# Reshaping a minibinder against the acetyltransferase YdaF

The surface covered by the binder on YdaF, a putative ribosomal N-acetyltransferase from Microbacterium, combined strands rich in aromatic side chains with helices and loops bearing many charged ones.

Target sequence: MEPVTLRTTRLELSAPRVEDVDAVYVACQDPGIQRYTRVPSPYAREDAEKFIDAVAEQWAGELHRTWVIRDGATLVGTIGFYRLDGQGNGEIGYWIAPDQRGGGRLREAANAVIDWAFSTDGAGLTRIEWRAVVGNEPSARVARALGFRFEGTLRQALVSAKHRDDGWIAGLLKTDERMPQPWPVLDD

Starting minibinder, 93 residues: MNNYPGQFTDAEMQWSLEQVAIGRLLRRAEAEGLDGFLSDEDIEREVSRVQARFPGRFSPDPARLRANVRDQIAAHQREHDAELAELRRRARR

Backbone model:
């Protein structure tokens, strides 16, 4: 399938392109991105080039779906769906550039891609999973705000470039009301 | 940021491509009303689809696809037969 462009009030979500290499490379120097995601660490410029090439191939193969989050000319981050199994399951993944965090832009982008993912004309998902390293409370608060329901702790299940960690897991169903639910691991 | 994947090894890509192929075959069987029966031609068509999109890089193993699809269809059939048997027992009582 050809890449899909999505638009929100402030944002454009579109496939990565060669002009994004520098901004991706710079953003992925962030220690938080390298610690809490599976990006290579240390992150080389060649890793950004491979990322952009791979996303076009993945859209064509209907395997994974990745967008760049754009606010005007600014690259805010990336968001997408992974572990798509052709049986209505997938996992949401994202990072936000360190100087672009806050202001509700991740939540705005996530709502748009979740709508697309559940639609028959989109990915046709029935269930979206969310996973994060235990202790990643900012991401957990975003997932709760999006209506994900906490499901538990995965022991030593998340492997990154330099770490193996316990992970939190949550789910969102197509049929759920997208209203925040209580999470035992978060204090409110 | 969360458990964003970053990159995939060739082994992870191969596994994911096979999971997608299995899912497509199962949805086709369900949608076409096939009573858990898919032909070898259906399997080979799906293998060819992946090969055309990733030429020279990835090829689903047709034997592994066939075995997994067969096993999942058989499991669904056993569940269905058990439900019918339960309904017949309740109807005789």
């Amino acid at each position: 399938m050809e890449p899909v462009t999505l638009r929100t009030t402030r944002l454009e979500l579109s496939a990565p392109r060669v002009e994004d290499v520098d901004a991706v490379y710079v953003a992925c120097q962030d220690p938080g991105i390298q610690r809490y995601t599976r990006v290579p660490s240390p992150y080389a410029r060649e890793d950004a080039e491979k990322f952009i090439d791979a996303v076009a191939e993945q859209w064509a193969g209907e395997l994974h779906r990745t967008w760049v989050i754009r606010d005007g000319a600014t690259l805010v981050g990336t968001i997408g769906f992974y572990r798509l199994d052709g049986q209505g399951n997938g996992e949401i993944g994202y990072w936000i550039a360190p100087d672009q965090r806050g202001g509700g832009r991740l939540r705005e982008a996530a709502n748009a891609v979740i709508d697309w993912a559940f639609s028959t004309d989109g990915a046709g998902l029935t269930r979206i999973e969310w996973r994060a390293v235990v202790g990643n409370e900012p991401s957990a608060r975003v997932a709760r705000a999006l209506g994900f329901r906490f499901e538990g702790t995965l022991r030593q299940a998340l492997v990154s470039a330099k770490h193996r960690d316990d992970g939190w897991i949550a789910g969102l169903l197509k049929t759920d009301e997208r209203m925040p639910q209580p999470w035992p691991v978060l204090d409110d | 940021m969360n458990n964003y994947p970053g990159q995939f090894t060739d082994a992870e890509m191969q596994w994911s491509l096979e999971q997608v192929a299995i899912g497509r075959l199962l949805r086709r069987a369900e949608a076409e009303g096939l009573d858990g029966f898919l032909s070898d031609e259906d399997i080979e068509r799906e293998v060819s689809r992946v090969q055309a999109r990733f030429p020279g890089r990835f090829s689903p193993d047709p034997a592994r696809l066939r075995a997994n699809v067969r096993d999942q269809i058989a499991a669904h059939q056993r569940e269905h037969d058990a439900e019918l048997a339960e309904l017949r027992r309740r109807a005789r009582r």

All structures and binding effects were computed, and none was tested at the bench. Each step altered the current lead, the best design up to that point, and was judged against it.

## 1. Asn2Ile and Pro5Met

Both substitutions fell in the binder's N-terminal loop, whose contacts were unknown because the starting design could not be placed reliably. When they were introduced, the predicted complex was weaker. Placement remained uncertain, offering no explanation, and the starting design stayed the current lead.

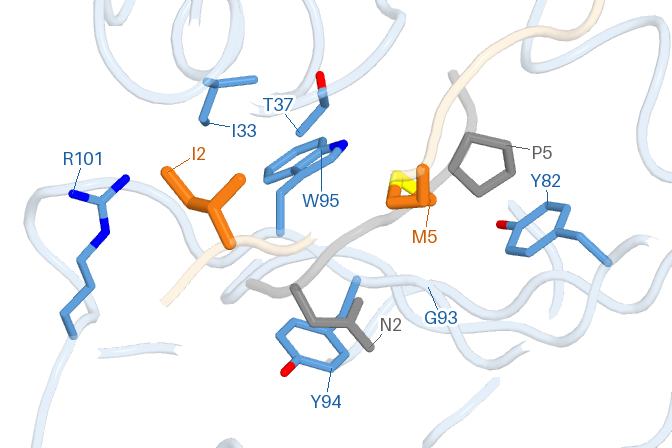
Asn2Ile and Pro5Met near target Tyr82 and Tyr94, with the old binder overlaid on the new pose (old side chains gray, new orange, target blue). These views use one predicted model apiece and draw its polar contacts as dashes; only those that persist from model to model count as bonds in the text.

## 2. Ser16Asn and Val20Asn

Ser16 and Val20, in the binder's first helix, likewise had no known partners. The double asparagine variant was predicted to bind better and became the current lead. It adopted a defined pose, with both asparagines against target Leu63. Asn20 also met target Asp85 and hydrogen-bonded to the Leu84 backbone. That bond, impossible for a valine side chain, may have helped seat the helix, though neither substitution was tested alone.

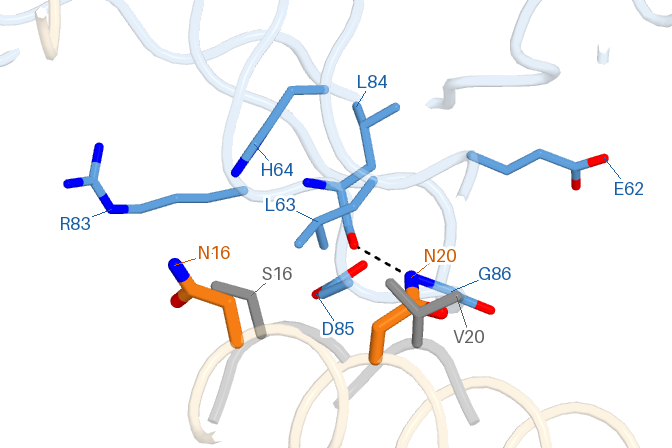
Ser16Asn and Val20Asn near target Leu63, Leu84 and Asp85.

## 3. Leu17Ile

Binder Leu17, in the same helix, rested against target Leu63. With Leu17Ile, the modeled association seemed to improve, and the substitution was kept. Isoleucine only grazed Leu63, so added contact did not explain the gain; perhaps its branching let the helix sit more comfortably.

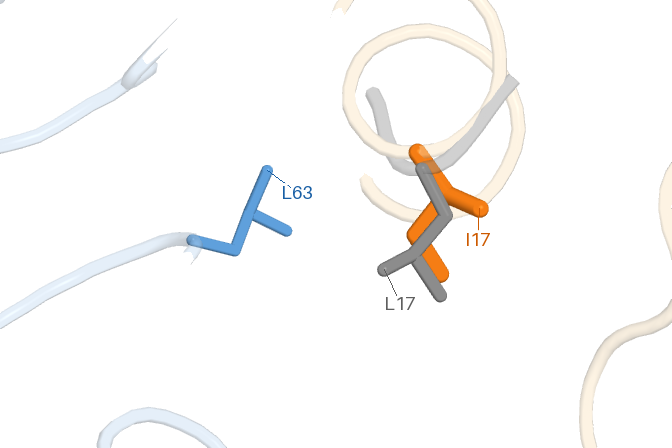
Leu17Ile beside target Leu63.

## 4. Tyr4Thr and Leu26Arg

Binder Tyr4 nestled among target Thr37, Val39, Tyr82, Gly93, Tyr94 and Trp95, while Leu26 brushed target Gln87. With both replaced, the computed complex was weaker, and the pair was dropped. Arg26 hydrogen-bonded to Gln87, but Thr4 lost Val39, Tyr82 and Trp95, and binder Asn20 lost its hydrogen bond. Threonine was plausibly too small to replace the ring.

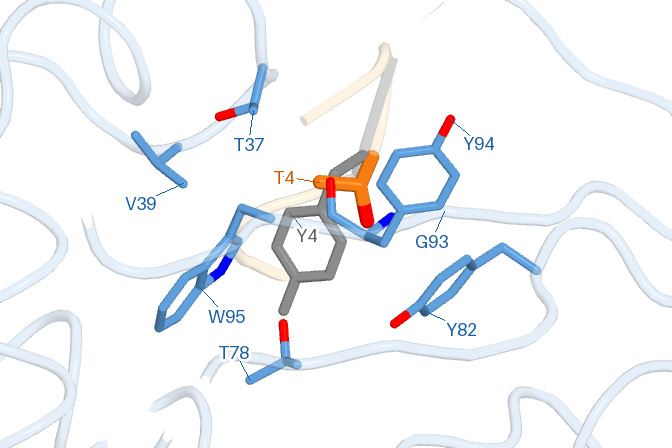
Tyr4Thr among target Val39, Tyr82, Tyr94 and Trp95.

## 5. Asn3His and Phe8Tyr

In the binder's loop, Asn3 touched target Arg38, Arg131 and Leu158, and Phe8 lay against target His64 and Tyr82. The variant probably bound worse, by prediction, and was set aside. His3 preserved its contacts, whereas Tyr8 traded Tyr82 for Arg38. The added hydroxyl may have disturbed aromatic packing, although helix contacts also shifted.

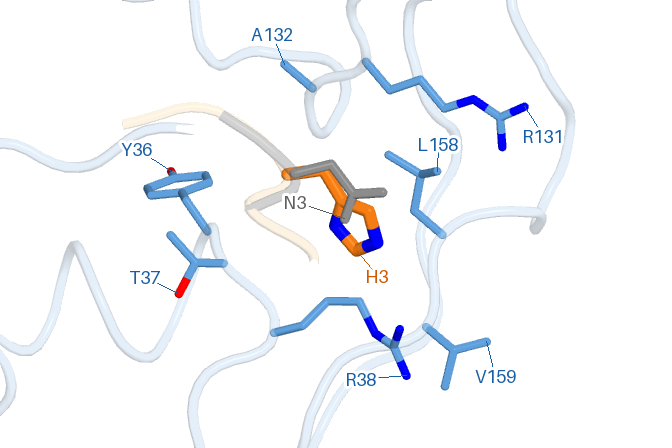
Asn3His near target Arg38, Arg131 and Leu158.

## 6. Arg27Met and Arg53Val

Binder Arg27 touched target Gln87; Arg53, in the second helix, contacted target Ala60 and Gly61 and formed a salt bridge with Glu62. With these substitutions, the predicted association improved, and both were carried forward. Met27 kept Gln87, Val53 kept only Ala60, and binder Asn16 settled against target His64. The salt bridge was apparently dispensable, as exposed ion pairs often are.

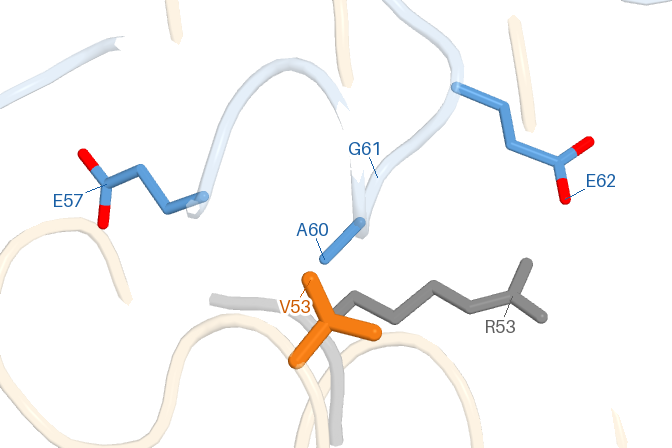
Arg53Val near target Ala60, Gly61 and Glu62.

## 7. Met1Asn and Val53Asn

Binder Met1 lay among target Ile33, Tyr36, Thr37 and Trp95, and Val53 against target Ala60. When both became asparagine, the modeled complex was essentially no different, so the current lead stood. Asn1 moved to target Ile96 and Arg101, while Asn53 added target Gly61, possibly offsetting the lost methionine packing.

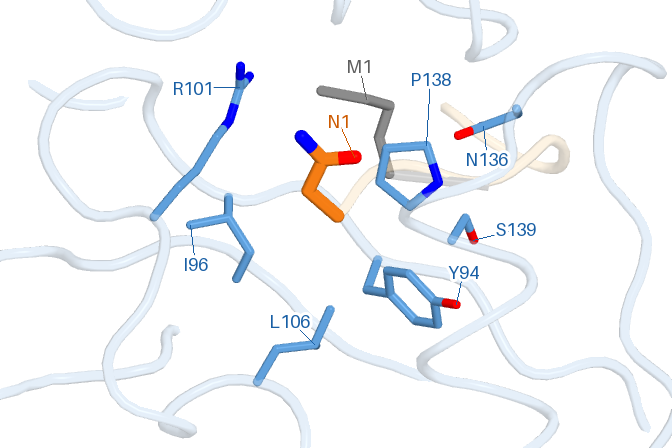
Met1Asn near target Ile96 and Arg101.

## 8. Met13Trp and Gly23Tyr

On the binder's first helix, Met13 skimmed target Gln58, Leu63 and His64, and Gly23 skimmed target Asp85 through Gln87. The variant was predicted to bind far worse and was discarded. It had no reliable pose; either large ring may have crowded the helix off the surface.

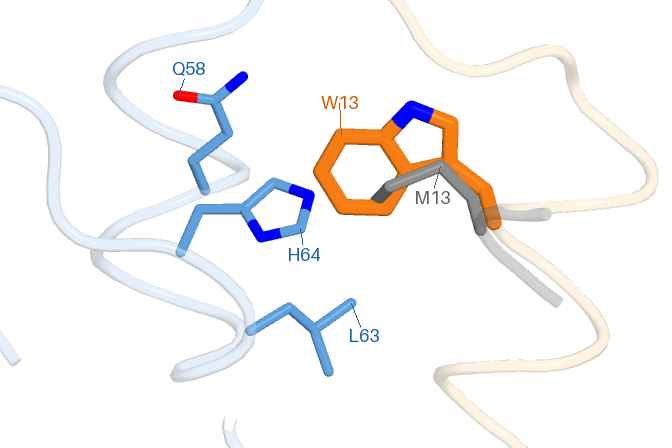
Met13Trp near target Gln58, Leu63 and His64.

## 9. Asn16Phe and Gly23Ser

Binder Asn16 hydrogen-bonded to target His64, and Gly23 lay near target Gly86. With this pair, the computed association deteriorated sharply, and neither was kept. Phe16 touched target His64 and Arg83 without that bond, while Ser23 bonded to the target backbone at Asp85 and Gly86. Binder Asn20 lost its hydrogen bond and Met27 its packing, suggesting a displaced helix.

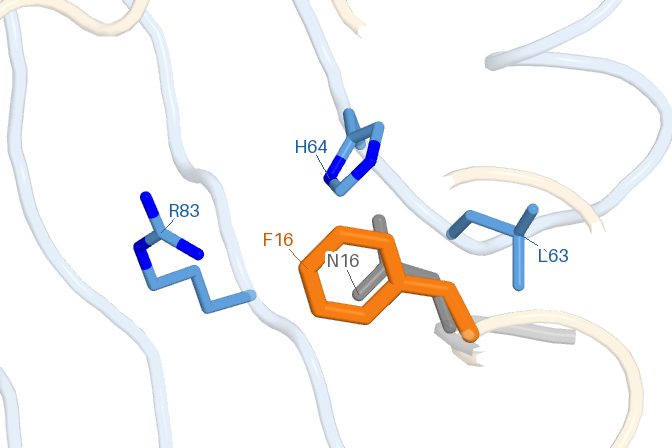
Asn16Phe near target His64 and Arg83.

## 10. Ile17Leu and Asn20Val

Binder Ile17 grazed target Leu63, and Asn20 bonded to the target's Leu84 backbone. When both starting residues were restored, the predicted complex was far weaker, and the current lead stood. The defined pose vanished although binder Asn16 remained, suggesting that this asparagine could not hold the helix alone.

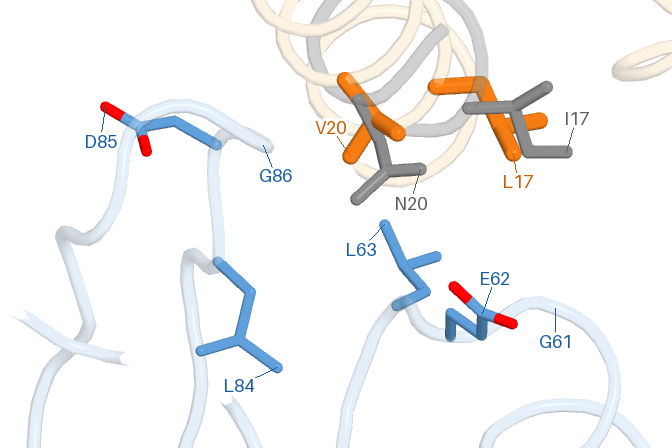
Ile17Leu and Asn20Val near target Leu63 and Leu84.

## 11. Ile17Leu and Arg49Glu

Binder Ile17 and second-helix Arg49 lightly touched target Leu63 and Gly61, respectively. The variant was expected to bind far worse and was rejected. No dependable pose emerged. Undoing step 3 probably contributed, and the new glutamate may have been repelled by target Glu62.

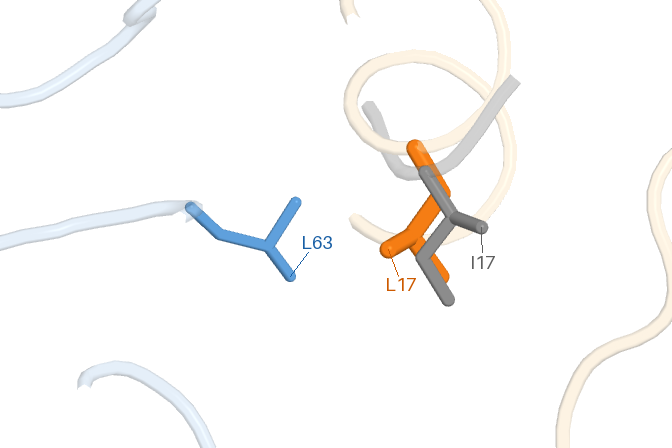
Ile17Leu beside target Leu63.

## 12. Met1Ser and Ile17Met

Binder Met1 occupied the patch around target Ile33 and Trp95, while Ile17 bordered target Leu63. With both changed, the modeled association seemed to deteriorate, and the pair was dropped. Ser1 made only glancing contacts, and Met17 still just reached Leu63. Lost terminal packing or the altered shape at position 17 could have been responsible.

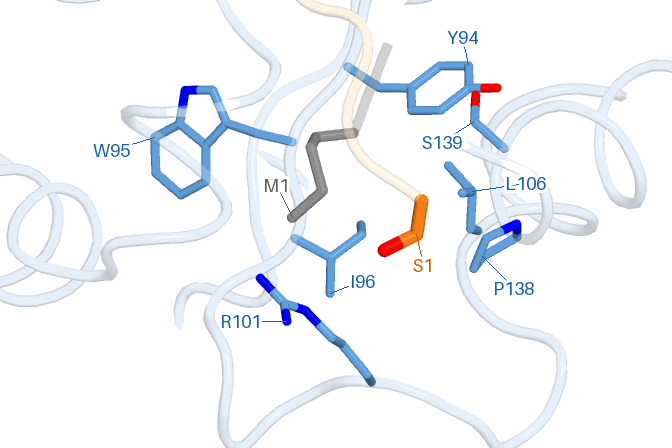
Met1Ser near target Tyr94, Trp95 and Ser139.

## 13. Asn20Arg

Binder Asn20 leaned on target Leu63 and bonded to the Leu84 backbone. When Asn20Arg was introduced, the computed complex was far weaker, so asparagine stayed. Arginine gained a salt bridge with target Glu62 but lost the Leu84 bond and approached the target's positive Arg65. Binder Met27 and Phe54 also lost packing, suggesting that a long, charged side chain fitted poorly here.

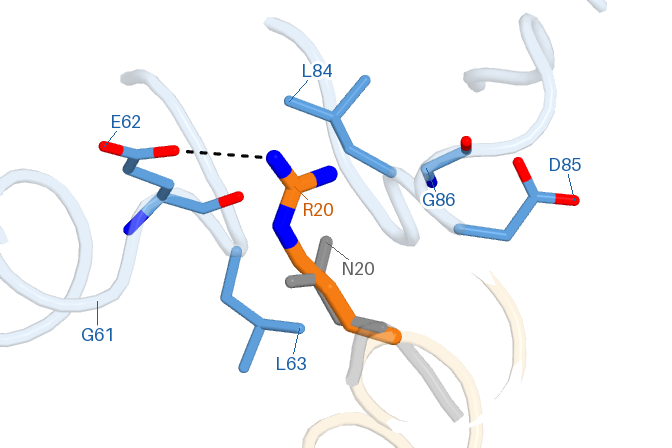
Asn20Arg near target Glu62, Leu63 and Leu84.

## 14. Met1Arg and Pro5Val

Binder Met1 sat in its largely hydrophobic patch, and Pro5 against target Tyr82. The variant was predicted to bind worse and was not kept. Arg1 made only light contacts; Val5 gained target Thr37 and a backbone bond to Arg38, both lost by binder Tyr4. Removing methionine or the rigid proline may have let the loop slip.

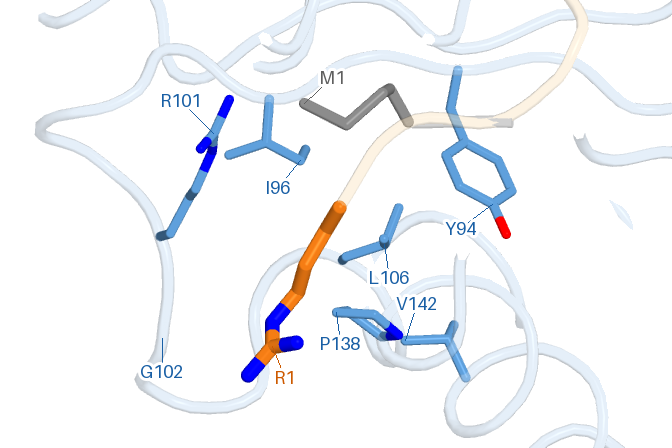
Met1Arg near target Ile96, Arg101 and Leu106.

## 15. Gln7Lys

Binder Gln7, in the loop, touched target Pro40 and bonded to the Asp47 backbone. With Gln7Lys, the predicted association seemed to hold, leaving the current lead unchanged. Lysine kept Pro40 and made a backbone bond with target Arg38 instead, apparently an even trade.

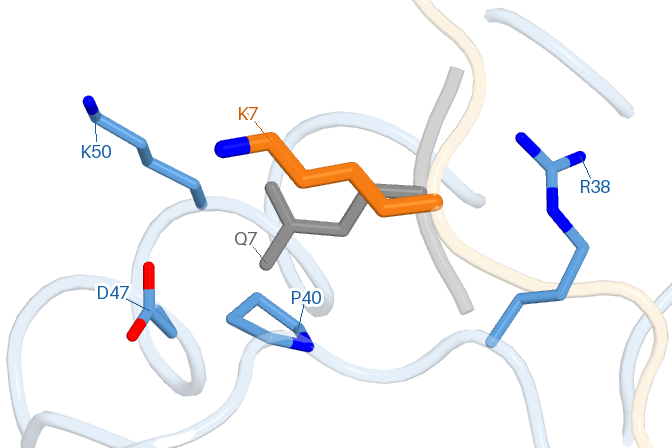
Gln7Lys near target Arg38, Pro40 and Asp47.

## 16. Tyr4Arg and Arg24Glu

Binder Tyr4 filled its aromatic site, and first-helix Arg24 formed a salt bridge with target Glu62. When both were replaced, the modeled complex was far weaker, and they were left as before. The variant could not be placed reliably. Burying a charge and facing Glu62 with another acid were both plausible costs.

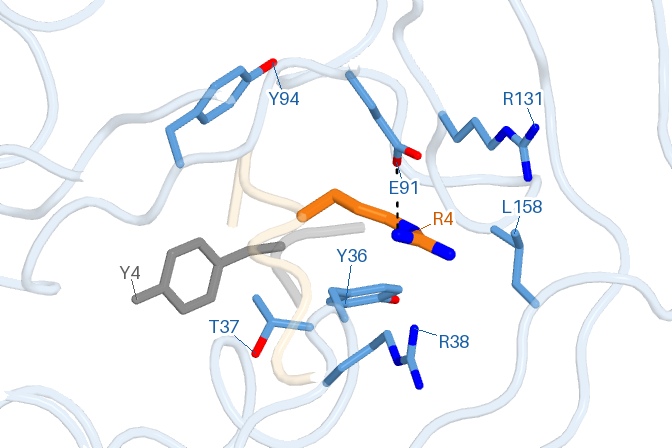
Tyr4Arg near target Thr37, Arg38 and Tyr94.

## 17. Met13Asn and Asn20Thr

Binder Met13 brushed target Gln58, Leu63 and His64, while Asn20 engaged target Leu63 and Leu84. The variant was computed to bind far worse and was discarded. Asn13 met Leu63 and bonded to His64. Thr20 kept the Leu84 bond but lost Leu63, and binder Met27 left target Gln87, so that bond alone seemed insufficient.

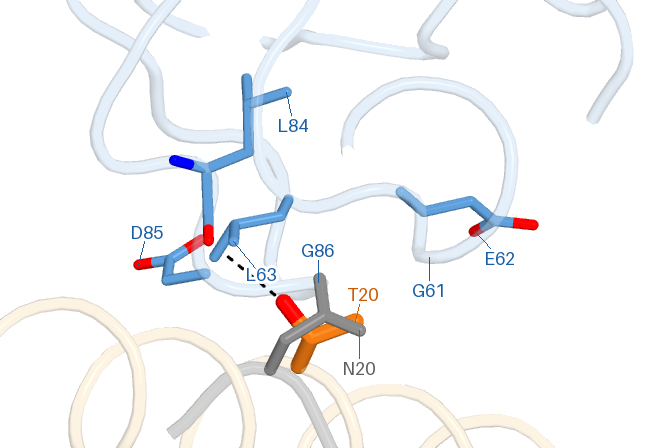
Asn20Thr near target Leu63, Leu84 and Asp85.

## 18. Gln19Lys and Pro60Val

Binder Gln19, in the first helix, scarcely reached target Asp85, and loop residue Pro60 had no steady partner. With these substitutions, the predicted association improved, and both were kept. Lys19 lay against Asp85, binder Phe8 gained target Arg83, and Val60 made no lasting contact. Charge complementarity may have helped, though an indirect effect of valine remained possible.

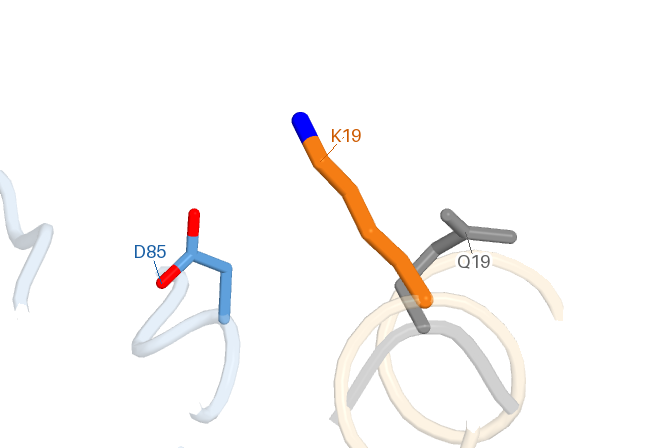
Gln19Lys beside target Asp85.

## What the target favored

The best design came from step 18 and was predicted to bind far better than the start. It carried Ser16Asn, Leu17Ile, Gln19Lys, Val20Asn, Arg27Met, Arg53Val and Pro60Val.

Final sequence: MNNYPGQFTDAEMQWNIEKNAIGRLLMRAEAEGLDGFLSDEDIEREVSRVQAVFPGRFSVDPARLRANVRDQIAAHQREHDAELAELRRRARR

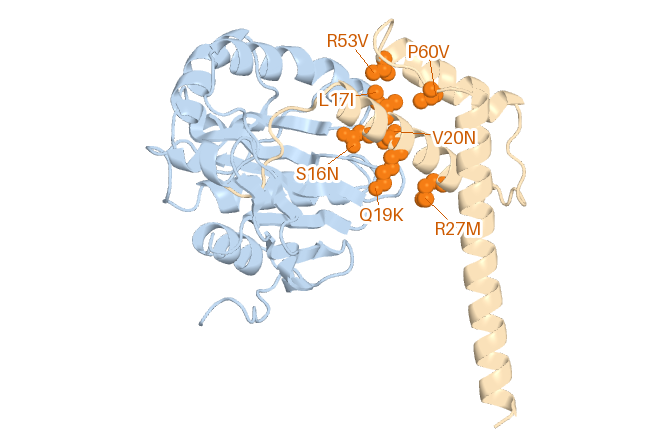
The final complex, with the target pale blue, the binder pale orange and substituted side chains as orange spheres.

The predictions favored an N-terminal loop making backbone bonds to target Arg38, Tyr94 and Arg131, with binder Tyr4, Pro5 and Phe8 gathered around target Tyr82. Binder Met1 supplied hydrophobic packing, although asparagine was tolerated there in one pairing, and position 7 accepted lysine.

Along the binder's helices, the clearest preferences were isoleucine over leucine at 17 and compact, neutral asparagine at 20, reaching both target Leu63 and the Leu84 backbone. Paired substitutions gave softer support to Asn16, uncharged residues at 27 and 53, and positive ones at 19 and 24 facing target Asp85 and Glu62. The predictions disfavored arginine at 20 and, always in pairs, replacing binder Tyr4, Pro5, Met13 or Gly23 or putting acids at 24 or 49.